The site on Rhizobium orotate phosphoribosyltransferase posed a problem of mixed chemistry: nonpolar faces of helix and strand lay beside loops bearing acidic and basic groups. A binder had to cover the greasy surface without stranding a charge away from water. None of these binders was made or assayed, and all structures and outcomes were computed.

Target sequence: MAELIPAETEILAGLELGGIPLVTAISLEIGLPAAFVRKEAKTYGTCRAIEGQNVSGRRVTFIEDVITTGGAVKDAYHLALGEHAHILAVVCAIWRGDGAPTIQGLPELSVLPVYTKADLENAR

Starting minibinder: MTKREVLARLFSQAAELIIMVKLFPEKVEPFTDEESEKFFSVAMKIQENLEGVSDEEINQLENIVRKYQQ

Here is the predicted structure of the unmutated complex.
């Protein structure tokens, strides 16, 4: 997974919930600071913030565990843009979407999966 | 093992469980809200000051992971 992270990345940002333990493990292994994106869709509250790091003016790579549609990534992307971050890519453990890895409505954001849906089906 | 190495393993194991819950929701039980918040609390602490994470906090995470390995 670390091999997919763009070399110019300054901050890793893990998306709640599965991205948080994942980004923490990667941060400890490669030495980059980690930020955490909490989204309202997972709670009754509306607290949405990038926590742990100041991302303003920094090059950020999102870390996600499983992407199916990418709605959470799209929300996090717009939140990070509002904080003046430069988002380089999203790296995920598993892409479960149909077709090529891309976020619907956000084609400019590179999606870099370790495993795709086809990879999981071929391992059967 | 160093503190960094132990924590990296524990968080990797937590990430694997969450992925397994998403892939096999009928076979794998998720972390409770309390367990998830514990991992998040330590994750925040790691980014503030890794050396500030106590042995007790590490043991708590170890116990959580062990619960799901059985």
């Amino acid at each position: 997974m670390a091999e997919l992270i763009p070399a110019e990345t300054e901050i890793l940002a893990g998306l709640e919930l599965g991205g948080i333990p994942l980004v923490t493990a990667i941060s400890l292994e490669i030495g980059l600071p980690a930020a955490f994106v909490r989204k309202e869709a997972k709670t009754y509250g509306t607290c949405r913030a990038i926590e742990g790091q100041n991302v303003s003016g920094r090059r950020v790579t999102f870390i996600e565990d499983v992407i199916t549609t990418g709605g959470a990534v799209k929300d996090a992307y717009h939140l990070a843009l509002g904080e003046h971050a430069h988002i380089l890519a999203v790296v995920c453990a598993i892409w479960r979407g149909d077709g090529a890895p891309t976020i619907q409505g956000l084609p400019e954001l590179s999606v870099l999966p370790v495993y795709t849906k086809a990879d999981l089906e071929n391992a059967r | 093992m160093t503190k960094r190495e132990v924590l990296a393993r524990l968080f990797s194991q937590a990430a694997e469980l969450i992925i397994m819950v998403k892939l096999f929701p009928e076979k794998v039980e998720p972390f409770t809200d309390e367990e998830s918040e514990k991992f998040f609390s330590v994750a925040m602490k790691i980014q503030e000051n890794l050396e500030g994470v106590s042995d007790e906090e590490i043991n708590q995470l170890e116990n959580i992971v062990r619960k799901y390995q059985q």

Each mutant was built on, and compared with, the best design so far, called the template. Swaps always refer to the binder.

## Mutant 1

The binder bearing Arg4Phe/Phe11Lys was predicted to stick far worse than the template. In the first helix, Arg4 had hydrogen-bonded to the backbone of target Leu28, and Phe11 had covered target Pro21, Thr24 and Ala25. The mutant could not be placed reliably, but losing that bond and putting a charge on a nonpolar patch were both plausible costs.

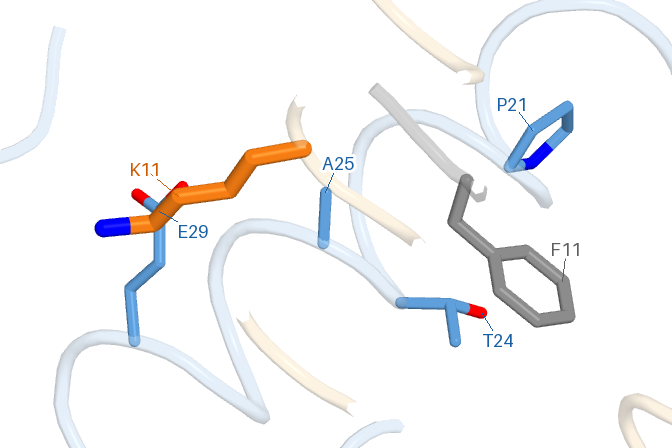
Phe11Lys overlaid on the earlier pose near target Pro21, Thr24, Ala25 and Glu29, with the old side chain gray, the new one orange and the target blue. Only one of the repeated predictions is pictured each time, with dashes for its possible hydrogen bonds; the text follows the consensus of the predictions, so the two can differ.

## Mutant 2

For Ala15Ile/Lys22Leu, predicted binding was sharply down. Ile15 still met target Pro21 and Leu22, but leucine could not reproduce the salt bridge from binder Lys22 to target Asp65. Binder Ala14 and Ile19 also lost their contacts, suggesting a disturbed first helix.

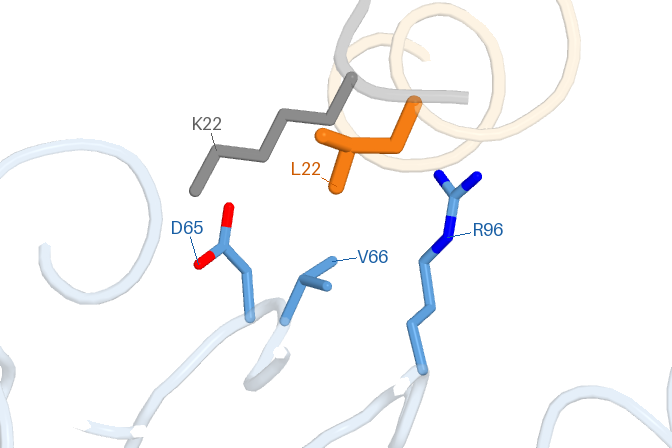
Lys22Leu beside target Asp65, Val66 and Arg96.

## Mutant 3

Phe11His/Gln47Trp gave a much weaker predicted hit. His11 kept the phenylalanine's partners, though with a more polar ring. In the second helix, Gln47 had hydrogen-bonded to target Ser27, Gln53 and the Ala34 backbone. Tryptophan offered only packing, probably a poor exchange.

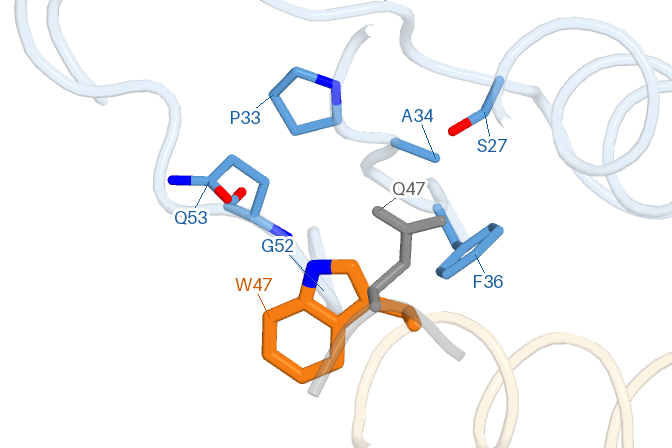
Gln47Trp among target Ser27, Ala34, Phe36 and Gln53.

## Mutant 4

With Phe11Val/Leu23Lys, modelled binding appeared diminished. Val11 reached the same patch with less bulk, while Lys23 left target Ile94 and Arg96 for Leu120. Binder Ile19 also slipped off target Asp65 and Val66. Either swap could have loosened the fit.

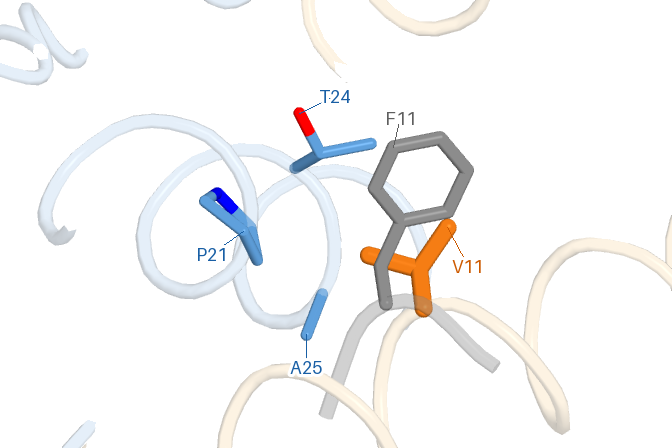
Phe11Val over target Pro21, Thr24 and Ala25.

## Mutant 5

Leu17Ile/Ile18His/Ser36Asp was expected to make binding stronger, and this mutant became the template. Binder position 17 made no lasting contact in either form. His18 kept target Gly18 but traded Pro21 for target Leu17, which Asp36 now touched too. Covering that leucine from both helices may have helped, though no swap was isolated.

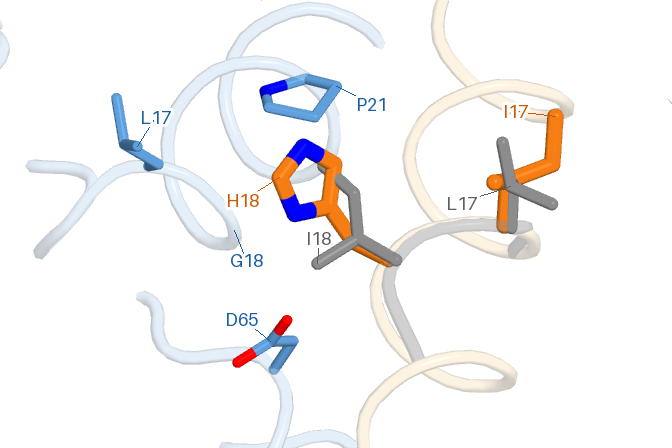
Ile18His and Leu17Ile, with target Leu17, Gly18, Pro21 and Asp65.

## Mutant 6

The binder bearing Ala8Val/Phe40Arg/Ala43Leu was predicted to hold far less well than the template. Val8 added contact with target Glu29, but Arg40 abandoned target Ile20, Phe36 and Arg38 for a salt bridge with Glu16. Leu43 lost target Phe36, and binder Glu37 lost its bridge to target Arg38. The new ion pair apparently could not repay these losses.

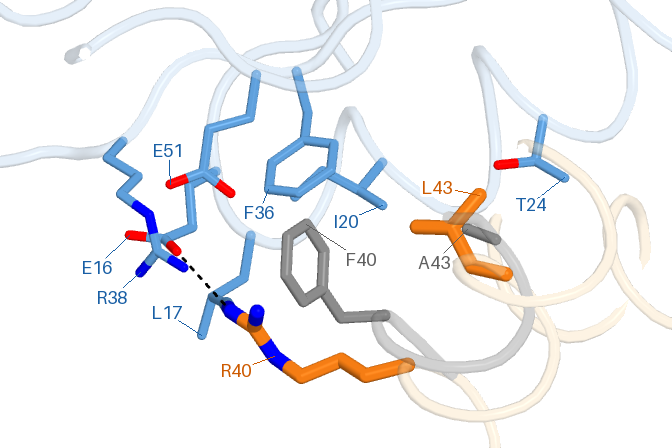
Phe40Arg and Ala43Leu near target Glu16, Ile20, Thr24, Phe36 and Arg38.

## Mutant 7

The forecast for Phe11Leu/Ile19Val/Phe40Tyr was flat binding, so the template stayed. All three kept their packing partners, suggesting that similar side chains could serve. Tyr40 added a hydrogen bond to target Glu51, while binder Gln47 lost its bond to target Gln53.

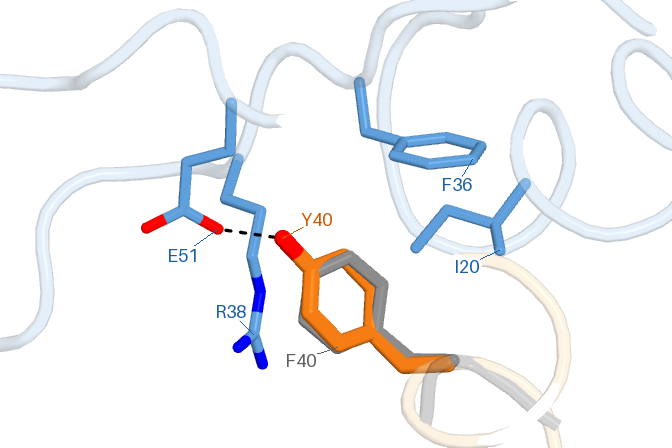
Phe40Tyr beside target Ile20, Phe36, Arg38 and Glu51.

## Mutant 8

Phe40Met/Ala43Thr/Ile46Lys made a weaker predicted hit. Met40 kept the ring's partners, and Thr43 and Lys46 gained hydrogen bonds to target Thr24 and Ser27, respectively. However, binder Gln47 lost target Ser27, Gln53 and Phe36, so the new bonds may have come at the expense of better ones.

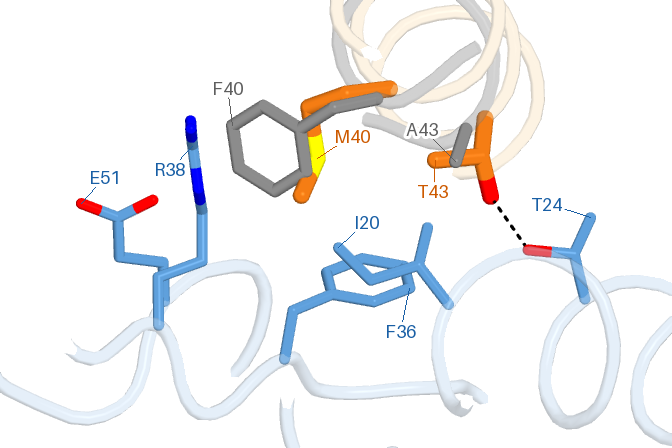
Phe40Met and Ala43Thr near target Ile20, Thr24, Phe36 and Arg38.

## Mutant 9

In the presence of Phe11Val/His18Asp/Lys22Arg, computed binding fell steeply. Arg22 preserved the bridge to target Asp65, but Val11 lost target Pro21 and Asp18 lost target Leu17. Thinner packing, or a new acid near target Asp65, might have been responsible.

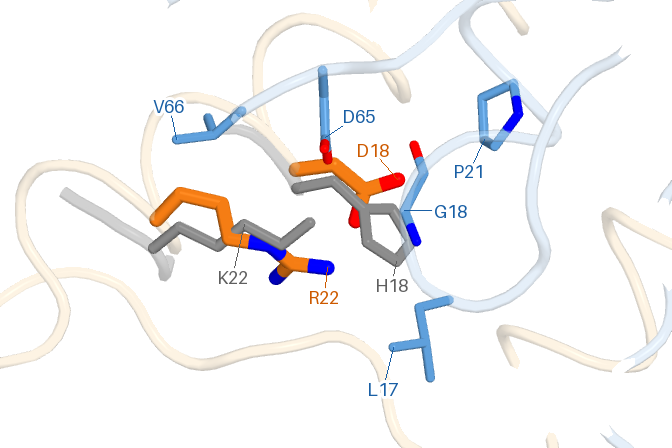
Lys22Arg and His18Asp by target Leu17, Gly18, Asp65 and Val66.

## Mutant 10

His18Leu/Lys22Leu was expected to weaken binding greatly. Leu18 shifted from target Leu17 to Pro21. Binder Leu22 retained only target Val66, losing the Asp65 bridge and the backbone hydrogen bond to Arg96. A nonpolar tip again seemed ill suited to the acidic loop.

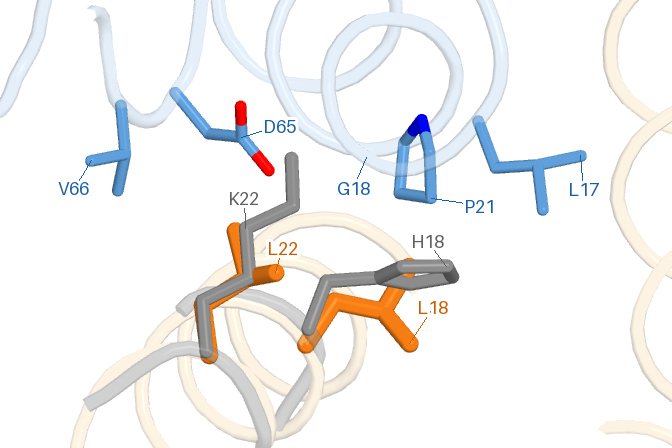
Lys22Leu and His18Leu by target Leu17, Pro21, Asp65 and Val66.

## Mutant 11

The binder bearing Ala8Leu/His18Gln/Ile46Val was predicted to stick worse than the template. Leu8 spread from target Leu28 onto Ala25 and Glu29, and Val46 stayed on Leu28. Gln18 kept only target Gly18, hinting that the histidine's reach to target Leu17 mattered, although binder Phe40 now touched that residue.

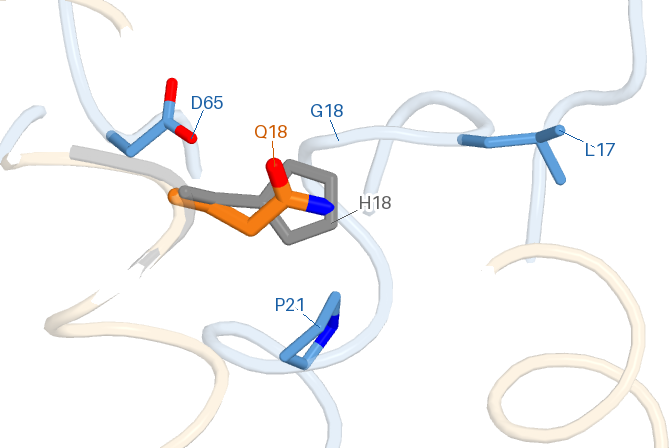
His18Gln near target Leu17, Gly18 and Pro21.

## Mutant 12

For Lys22Gly/Ile46Leu, predicted binding was down. Leu46 still met target Leu28, though binder Gln47 lost its bond to target Ser27. Gly22 kept the backbone bond to target Arg96 but had no side chain for Asp65 or Val66, the likelier cost.

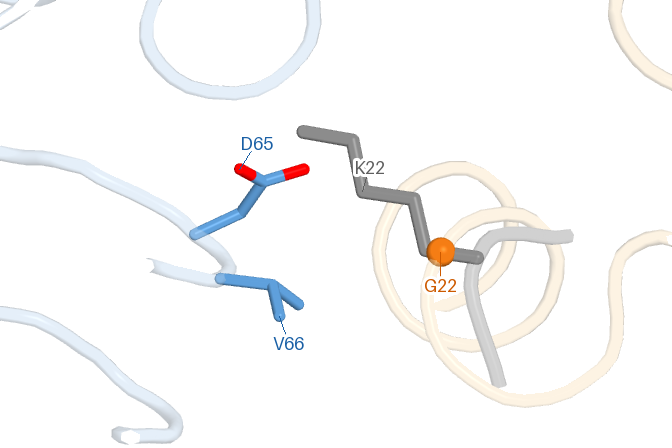
Lys22Gly opposite target Asp65 and Val66.

## Mutant 13

Leu7Lys/Lys22Leu/Gln47Tyr yielded a far weaker predicted hit. Position 7 only grazed target Leu28, before and after. Tyr47 packed broadly and bonded to the backbone of target Gln53, but gave up the glutamine's hydrogen bonds. The salt bridges to target Asp65 and Arg38 also vanished, so several losses probably combined.

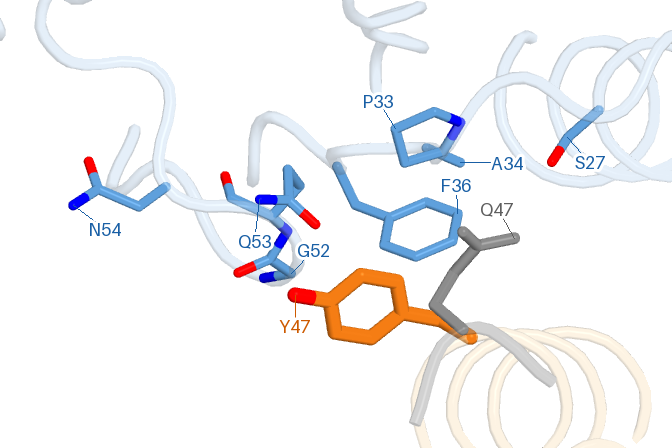
Gln47Tyr among target Ser27, Ala34, Phe36 and Gln53.

## Mutant 14

With Ile46Val/Asn59Gln, modelled binding appeared unaffected, and neither swap was kept. The shorter Val46 still reached target Leu28, which seemed sufficient. Position 59, in the third helix, had no steady partner in either form.

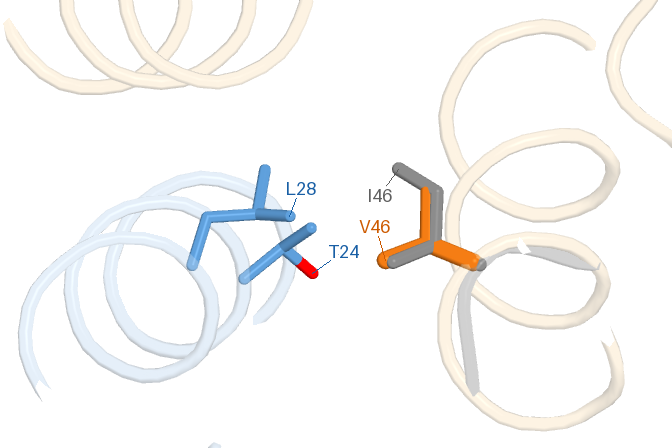
Ile46Val beside target Thr24 and Leu28.

## Mutant 15

His18Glu/Ala43Met was expected to make binding much weaker. Glu18 lost target Leu17, and Met43 traded target Phe36 for Ile20. Binder Glu37 and Phe40 parted from target Arg38, and binder Met44 from target Phe36, as though the bulkier residue had wedged the second helix away.

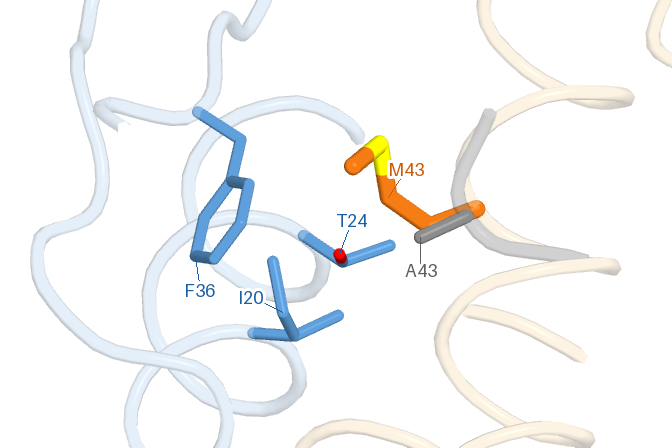
Ala43Met near target Ile20, Thr24 and Phe36.

## Mutant 16

The binder bearing Leu23Ile/Phe40Pro was predicted to hold less well than the template. Ile23 kept target Ile94 and Arg96 and added Val66. Pro40 retained only target Ile20, and the bridge from binder Glu37 to target Arg38 disappeared. Proline, small and disruptive within a helix, was the likelier cause.

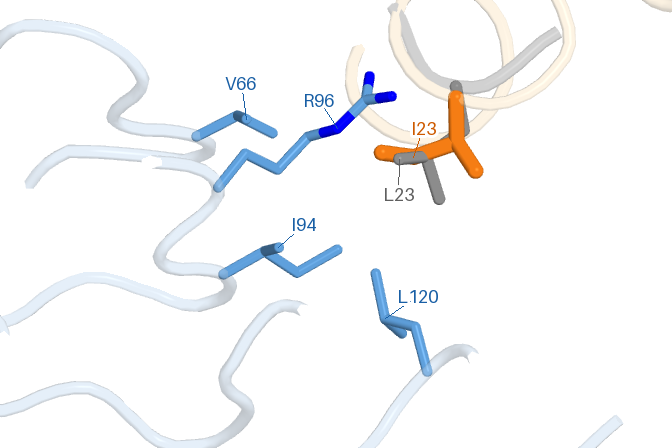
Leu23Ile among target Val66, Ile94 and Arg96.

## Mutant 17

The forecast for Val6Thr/Ala8Lys/Gln13Glu was level binding, leaving the template in place. Positions 6 and 13 had no lasting contacts. Lys8 kept target Leu28 and formed a salt bridge with Glu29, yet brought no net gain, perhaps because exposed ion pairs compete with water.

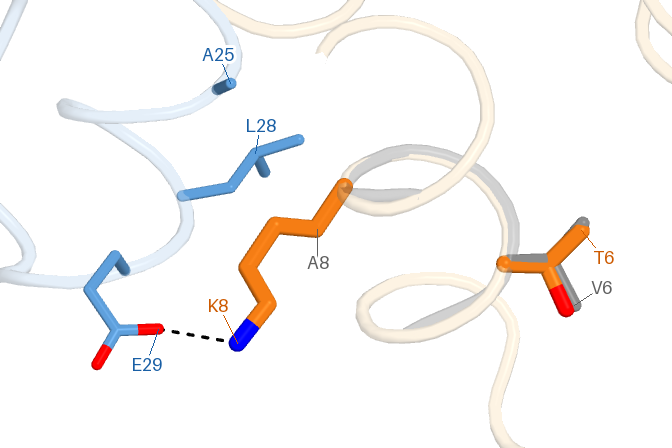
Ala8Lys and Val6Thr, with target Ala25, Leu28 and Glu29.

## Mutant 18

Ala8Lys/Gly52Thr gave a stronger predicted hit and became the template. Where alanine had touched only target Leu28, Lys8 also lay against Glu29, this time without a salt bridge. Thr52, in a binder loop, made no steady contact, just as glycine had not. The contacts did not explain why this mutant gained when the previous one had not.

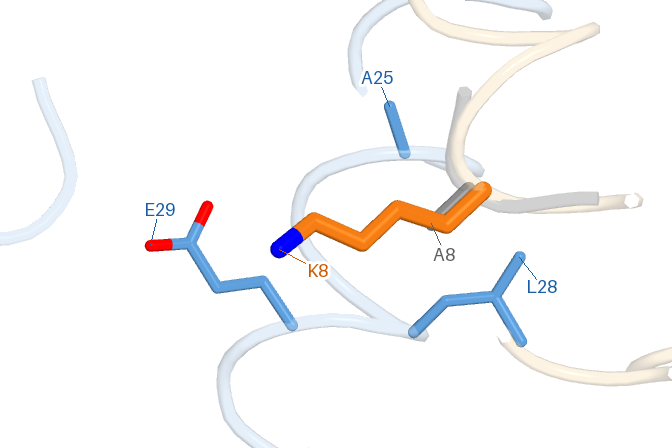
Ala8Lys beside target Ala25, Leu28 and Glu29.

## Mutant 19

In the presence of Ile46Val/Leu50Ile/Glu56Lys, computed binding appeared unchanged, and the template stood. Val46 again preserved contact with target Leu28, Ile50 newly brushed it, and position 56 remained without a steady partner.

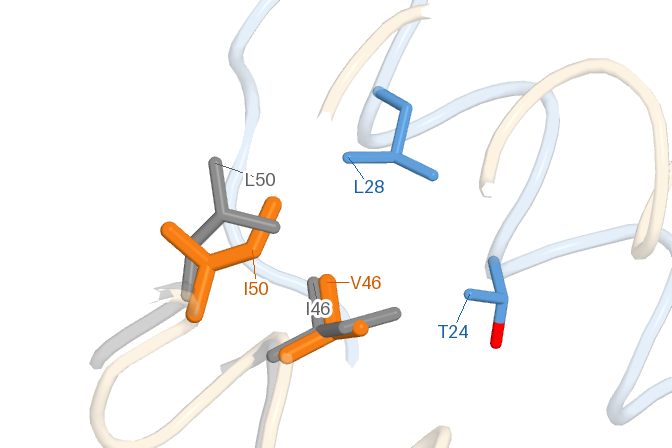
Ile46Val and Leu50Ile near target Thr24 and Leu28.

## What the predictions favored

The best design was mutant 18, carrying Ala8Lys/Leu17Ile/Ile18His/Ser36Asp/Gly52Thr. It was predicted to bind better than the starting design, with a confidently modelled interface.

Final sequence: MTKREVLKRLFSQAAEIHIMVKLFPEKVEPFTDEEDEKFFSVAMKIQENLETVSDEEINQLENIVRKYQQ

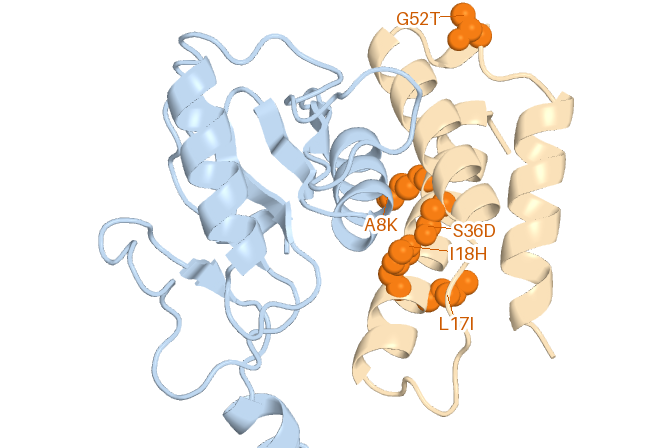
The final complex, with the target pale blue, the binder pale orange and side chains that differ from the start as orange spheres.

Because swaps came in groups, each preference was an inference. The predictions favored a nonpolar core: phenylalanine or leucine at binder position 11 over target Pro21, Thr24 and Ala25, an aromatic ring at 40 against target Ile20 and Phe36, and a small alanine at 43. Aliphatic side chains suited binder positions 19, 23 and 46.

Around that core, they favored retaining binder Lys22 for target Asp65, binder Gln47 for its hydrogen bonds, and binder Glu37 and Arg4 for target Arg38 and Leu28. Binder His18 and Asp36 at target Leu17, and binder Lys8 at target Leu28 and Glu29, accompanied the gains.

The changes to avoid, by these predictions, were charges at binder position 11 or 40, acids at 18, leucine or glycine at 22, proline at 40, bulk at 43 and aromatics at 47. Added hydrogen bonds or salt bridges brought no predicted benefit when established contacts were lost along the way.